The starting design was a 73-residue minibinder that laid two helices against the PID domain of human regulator of G-protein signaling 12.

Target sequence: VAMIVGYLGSIELPSTSSNLESDSLQAIRGCMRRLRAEQKIHSLVTMKIMHDCVQLSTDKAGVVAEYPAEKLAFSAVCPDDRRFFGLVTMQTNDDGSLAQEEEGALRTSCHVF

Starting binder: PSRREALIAYLEELERNIREYERWIRELEEEEEEADEEDEEEAEEIRLLRAIARLLLEIIILMRRAVIRALNN

Predicted starting complex, target first:
């Protein structure tokens, strides 16, 4: 499955000790509102759902991001406006391992489209 | 809870979300069939929402596949 979507931006989320559905929905809503308040402009990307990852590409630069399935934490439409959706990903260290903060909390980023 | 118990709980959450998006896609299909053919703005919005719902469904299925792999390790 591939779709052209408008990428609005990404925001690093505060560390949490869990990845609860309600916390992730609130994060998507908050990130969408913040990016819109900052007057961010959508950039067109092609999102492809591969067998083991989500890939973002552009005509100009080709593949600009790839998120392995194991690095995907949550995805949903924005509760405030179903034309927007978020993808919450786990941050990785330079060697590909998951980035963690104290007490095992995962660092995550919210990408709004 | 143990690692296995946490993964099982997450798998159940993903499966619930899959059912929610499958339901939403069916509701959008019904809305598209009921849409006034002369109202192209309504029809285009319904088609956009269906495309988004299908994309998210595929993403959640991908995530479910990864959780199943983790449980088998």
């Amino acid at each position: 499955v591939a779709m052209i979507v408008g990428y609005l931006g990404s925001i690093e989320l505060p560390s949490t000790s869990s990845n609860l559905e309600s916390d992730s929905l609130q994060a998507i809503r908050g990130c969408m509102r913040r990016l819109r308040a900052e007057q961010k402009i959508h950039s067109l990307v092609t999102m492809k759902i591969m067998h083991d990852c989500v890939q973002l590409s552009t005509d100009k630069a080709g593949v600009v991001a790839e998120y392995p399935a194991e690095k995907l934490a949550f995805s949903a439409v924005c509760p405030d406006d179903r034309r927007f959706f978020g993808l919450v990903t786990m941050q990785t260290n330079d060697d590909g391992s998951l980035a963690q903060e104290e007490e095992g909390a995962l660092r995550t980023s919210c990408h709004v489209f | 809870p143990s690692r296995r118990e946490a993964l099982i709980a997450y798998l159940e959450e993903l499966e619930r979300n899959i059912r929610e998006y499958e339901r939403w896609i069916r509701e959008l299909e019904e809305e598209e069939e009921e849409a006034d053919e002369e109202d192209e703005e309504e029809a285009e919005e319904i088609r956009l929402l269906r495309a988004i719902a299908r994309l998210l469904l595929e993403i959640i299925i991908l995530m479910r596949r990864a959780v199943i792999r983790a449980l088998n390790n």

The binder's second helix supplied most of the interface. Its Leu55, Leu56, Ile59, Leu62 and Met63 covered a surface built largely from strands, including the target's Met3, Met47, Ile49, Phe74 and Phe85. From the first helix, Tyr10 and Tyr21 hydrogen-bonded to the target backbone at Ala73 and Val77, respectively. Salt bridges joined binder Arg16 to target Glu21 and binder Arg69 to target Glu70.

All structures and effects on binding were computed predictions, not measurements. Each round made one mutation in the incumbent, the best design up to that point.

## Round 1: Leu56Val

With Leu56Val, the binder was predicted to bind the target better. Leucine had rested against the target's Ser75, Ala76, Val77 and Phe85, and valine kept all but Val77 in this model. Elsewhere, binder Tyr21, Ile59 and Leu62 gained packing against target Val77, Ser75 and Leu72, respectively. The shorter side chain may have let its neighbours settle closer. The mutation was carried forward.

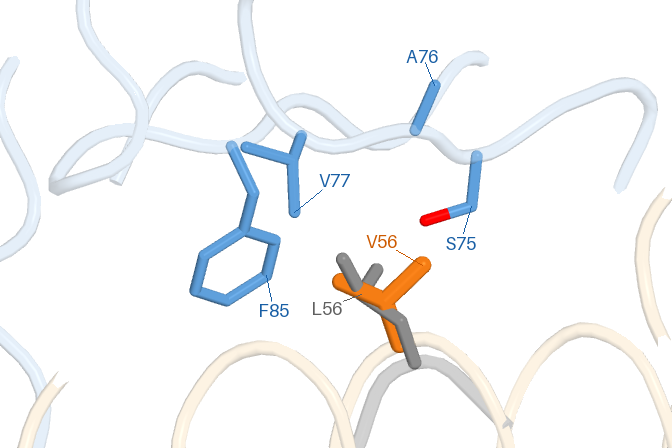
Leu56Val, with the old side chain in gray, the new one in orange, and target Ser75, Ala76, Val77 and Phe85 in blue. Throughout, dashed lines are the polar contacts of just the one model drawn; the text counts only contacts that most of the models share.

## Round 2: Ile59Tyr

Relative to the incumbent, Ile59Tyr was expected to bind far worse. Isoleucine had sat mid-interface against the target's Ile49 and Ser75. The tyrosine variant could not be placed on the target with confidence, so its contacts were uncertain. A long ring with a polar tip plausibly did not fit a space suited to a compact hydrophobic group. Ile59 stayed.

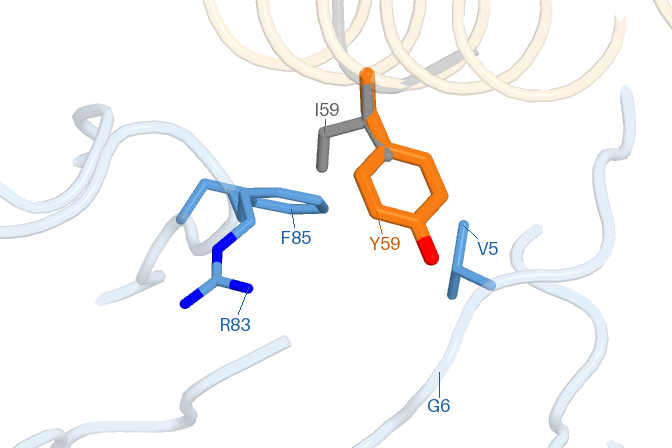
Ile59Tyr, with the old binder laid onto the new pose and target Val5, Gly6, Arg83 and Phe85 drawn.

## Round 3: Leu62Met

Leu62Met left the design an equally good binder in the prediction. Leucine had touched the target's Asp52, Cys53, Ala69 and Leu72, while the flexible methionine gave up Leu72 and reached Ile49, His51 and Val54. The site seemed to accept either hydrophobic shape, and the wider reach brought no advantage. Leucine was retained.

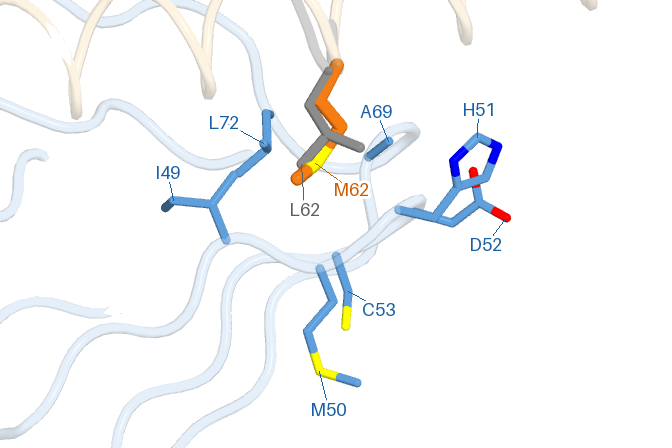
Leu62Met among target Ile49, His51, Asp52, Cys53, Ala69 and Leu72.

## Round 4: Glu58Gln

Here Glu58Gln kept modelled binding steady. Both side chains lay against the target's Val1 and Ile49 from the second helix. The two are nearly the same shape, which suggested that this contact depended little on charge. The incumbent kept Glu58.

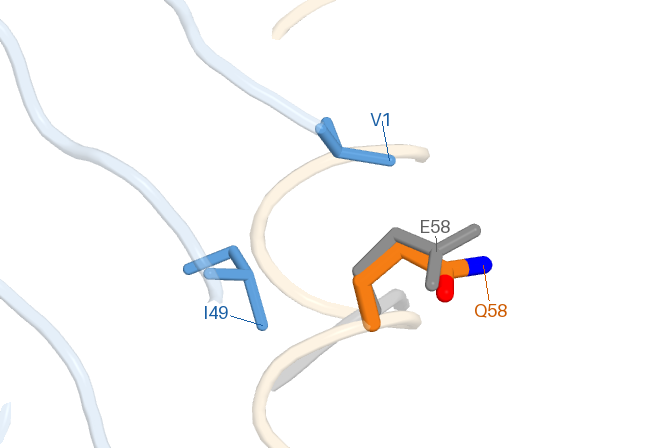
Glu58Gln beside target Val1 and Ile49.

## Round 5: Val56Trp

Against the target, the Val56Trp form was predicted to perform far worse than the incumbent. Tryptophan still met the target's Phe85, but left Ser75 and Ala76 for Met47 and Phe113. Binder Trp24, Leu49 and Ile52 lost their respective contacts with target Val77, Arg82 and Arg83, although binder Tyr10 gained some at the other end. The bulky indole probably shifted the helices, consistent with valine outperforming leucine at this site. Val56 remained.

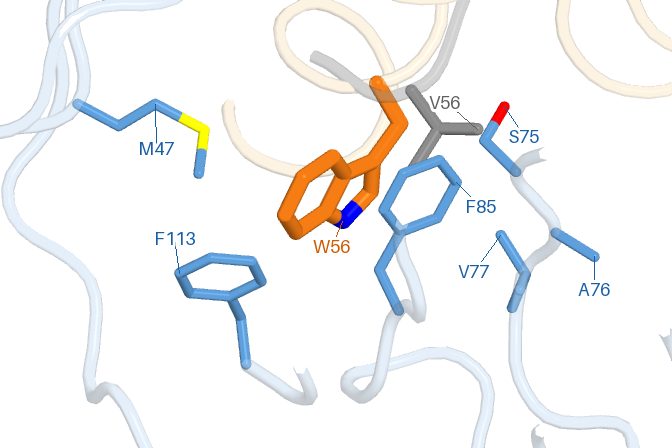
Val56Trp with target Met47, Ser75, Ala76, Val77, Phe85 and Phe113.

## Round 6: Glu13Ala

Glu13Ala did not appreciably alter computed affinity. Glu13, on the binder's first helix, had lain against the target's Glu21, bringing two negative charges together. Alanine removed that pairing and only grazed Glu21, which gained a hydrogen bond from binder Asn17. Any repulsion had apparently cost little, and the mutation was not kept.

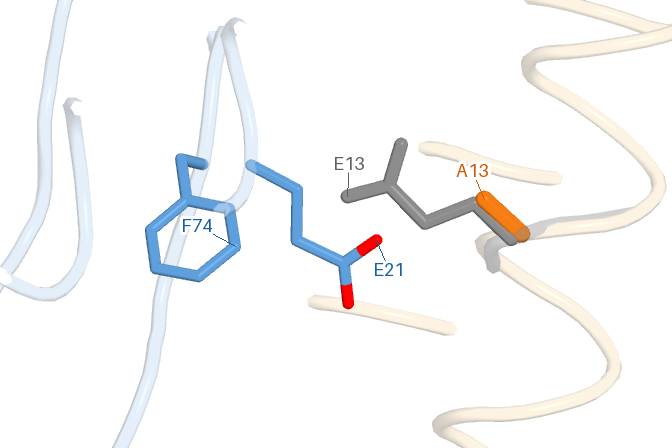
Glu13Ala near target Glu21 and Phe74.

## Round 7: Tyr10Arg

Once Tyr10Arg was made, the binder was expected to bind better. Tyrosine had hydrogen-bonded to the backbone of target Ala73, whereas arginine bonded to the backbones of both Leu72 and Ala73. A flexible chain ending in several hydrogen-bond donors suits exposed carbonyls, though the gain could also have come from removing the ring. The design with Arg10 and Val56 became the incumbent.

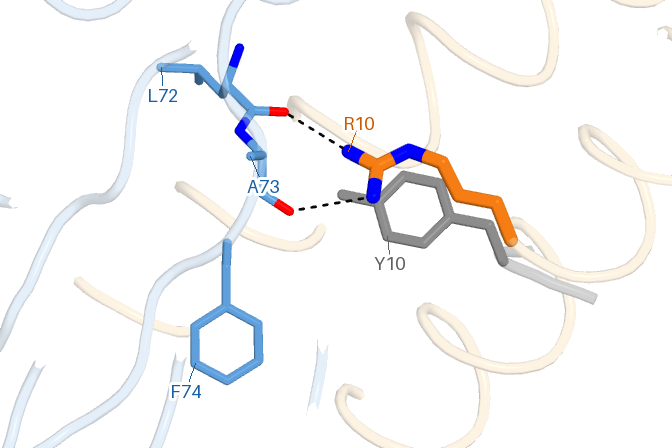
Tyr10Arg alongside target Leu72, Ala73 and Phe74.

## Round 8: Asn17Tyr

Compared with the new incumbent, Asn17Tyr was predicted to bind about the same. From the first helix, asparagine had scarcely reached the target's Glu21 and Phe74, and the larger tyrosine rested on both. The added contact may have been too peripheral to matter. Asn17 stayed.

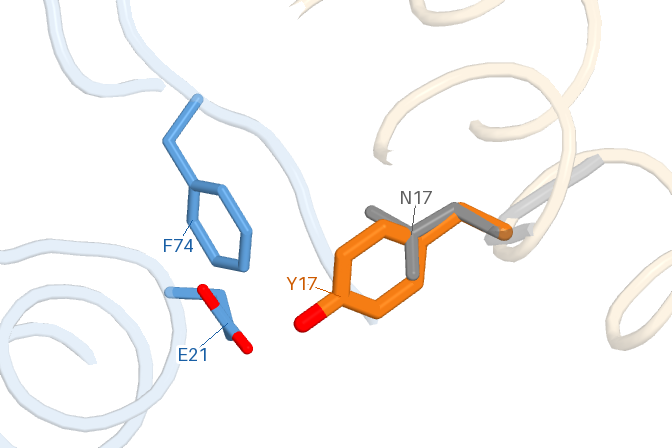
Asn17Tyr next to target Glu21 and Phe74.

## Round 9: Glu13Ile

Glu13Ile left the binder about as strong as before in the model. Isoleucine removed the negative charge beside target Glu21 but made only glancing contact with it. As with alanine, relieving the apparent repulsion brought no benefit, and the incumbent stood.

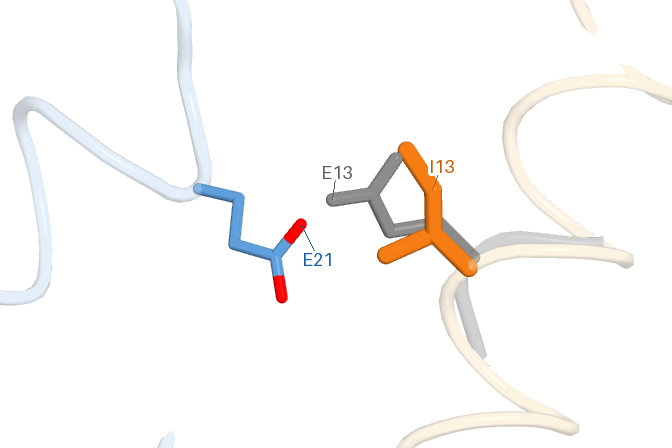
Glu13Ile opposite target Glu21.

## Round 10: Arg69Asn

Arg69Asn held predicted binding level. Near the end of the second helix, arginine had formed a salt bridge with target Glu70, while the shorter, neutral asparagine found no lasting partner. Binder Arg65 and Ala66 also lost packing against target His51 and Glu70, respectively. Salt bridges at an interface's rim compete with water, which might explain why this one was dispensable. The mutation was not adopted.

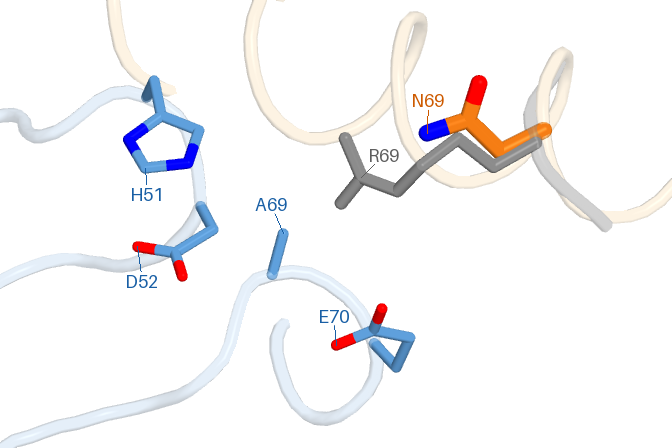
Arg69Asn with target His51, Asp52, Ala69 and Glu70.

## Round 11: Arg10Phe

The Arg10Phe form was computed to perform worse against the target than the incumbent. Phenylalanine leaned on target Ala73, but its ring could not make arginine's backbone hydrogen bonds. Farther away, binder Leu62 and Met63 gained contacts, while Leu49 lost target Arg83 and Ile52 lost target Phe85. Both aromatic residues had now fallen below arginine, so the rigid ring may itself have been the liability. Arg10 was kept.

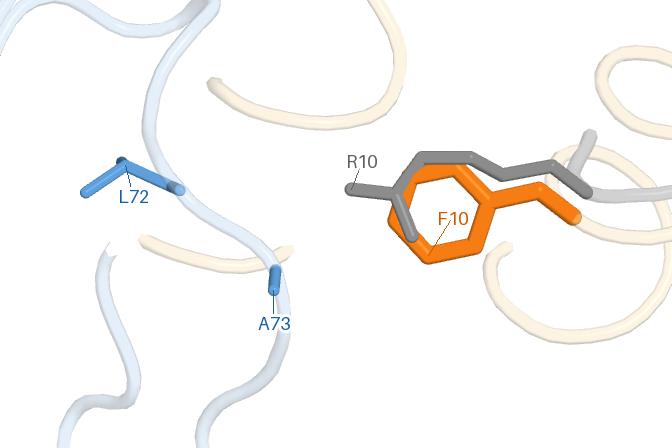
Arg10Phe beside target Leu72 and Ala73.

## Round 12: Trp24Asp

Trp24Asp slightly raised predicted affinity for the target. Tryptophan, on the first helix, had lain against the target's Val77 and Arg82, whereas aspartate made no persistent contact. The contacts therefore did not explain the gain, although longer-range attraction to the target's Arg82 and Arg83 was conceivable. Asp24 joined Arg10 and Val56 in the incumbent.

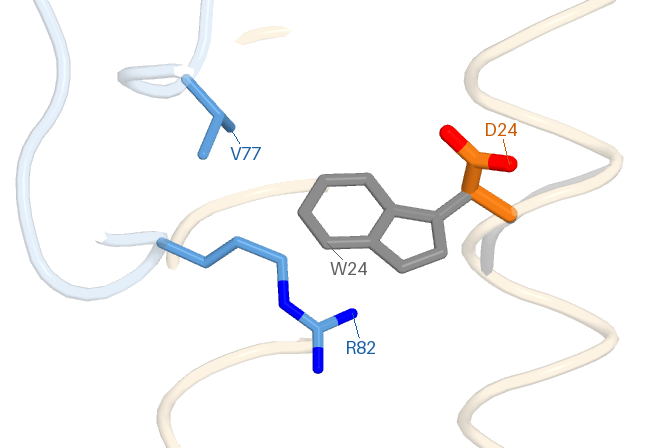
Trp24Asp near target Val77 and Arg82.

## Round 13: Asn17Tyr

When Asn17Tyr was made with Asp24 present, the binder was expected to bind equally well. Tyrosine again turned a faint touch on the target's Glu21 and Phe74 into packing, while binder Glu13 lost contact with Glu21. Filling this space thus seemed unimportant in either background, and asparagine was retained.

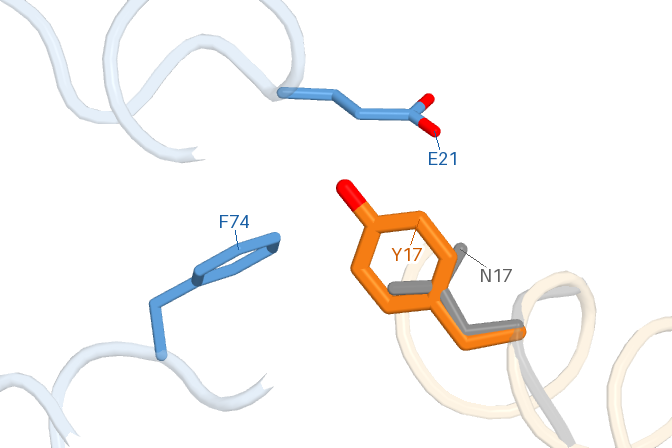
Asn17Tyr with target Glu21 and Phe74.

## Round 14: Glu13Ile

Relative to the Asp24 incumbent, Glu13Ile was modelled as binding much the same. This time isoleucine did settle against target Glu21, which also gained a hydrogen bond from binder Asn17. Even with the like charge gone and the packing preserved, no advantage emerged, so Glu13 remained.

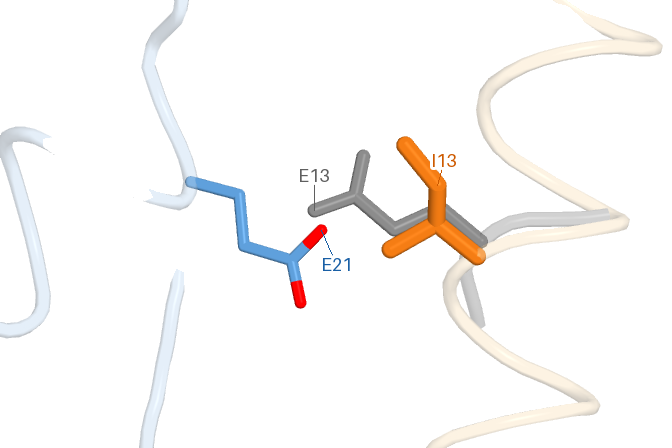
Glu13Ile beside target Glu21.

## Round 15: Arg10Leu

Arg10Leu left the design an equally good binder by prediction. Leucine gave up the hydrogen bonds to the backbone of target Leu72 and Ala73 and made no stable contact of its own, while binder Glu45 gained one with target Arg83. Those bonds were apparently not essential, at least with Asp24 present. Avoiding an aromatic ring fitted the results at position 10 better than hydrogen bonding alone did. The incumbent kept arginine.

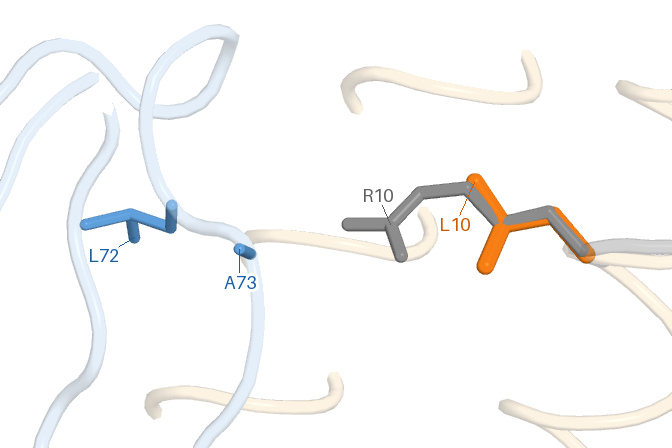
Arg10Leu near target Leu72 and Ala73.

## The resulting design

The best design combined Leu56Val, Tyr10Arg and Trp24Asp. It was predicted to bind far better than the starting design, and its interface was modelled with confidence.

Final binder: PSRREALIARLEELERNIREYERDIRELEEEEEEADEEDEEEAEEIRLLRAIARLVLEIIILMRRAVIRALNN

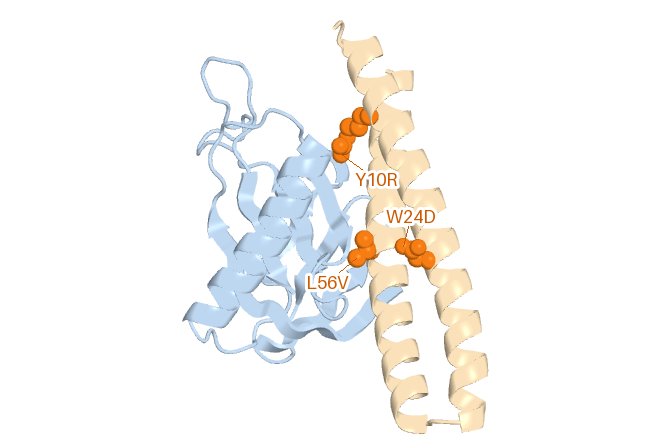
The whole final complex, with the target in pale blue, the binder in pale orange, and the side chains introduced by Tyr10Arg, Trp24Asp and Leu56Val as orange spheres.

The predictions favored a binder that presented a closely fitting hydrophobic helix face to the target's strands, through Leu55, Val56, Ile59, Leu62 and Met63. At its centre they favored compact, branched side chains, valine at 56 and isoleucine at 59, while position 62 accepted leucine or methionine. Binder Leu55 and Met63 were never varied, nor were the backbone-binding Tyr21 and Arg65, so the case for them rested on contacts alone.

Around that core the predictions were more permissive. Binder position 10 did best with arginine or leucine, and position 24 slightly preferred aspartate to tryptophan. Removing the charge at 13, 58 or 69, or adding packing at 17, made little difference. The substitutions to avoid were aromatic ones: tyrosine or phenylalanine at 10 and, above all, tryptophan at 56 or tyrosine at 59.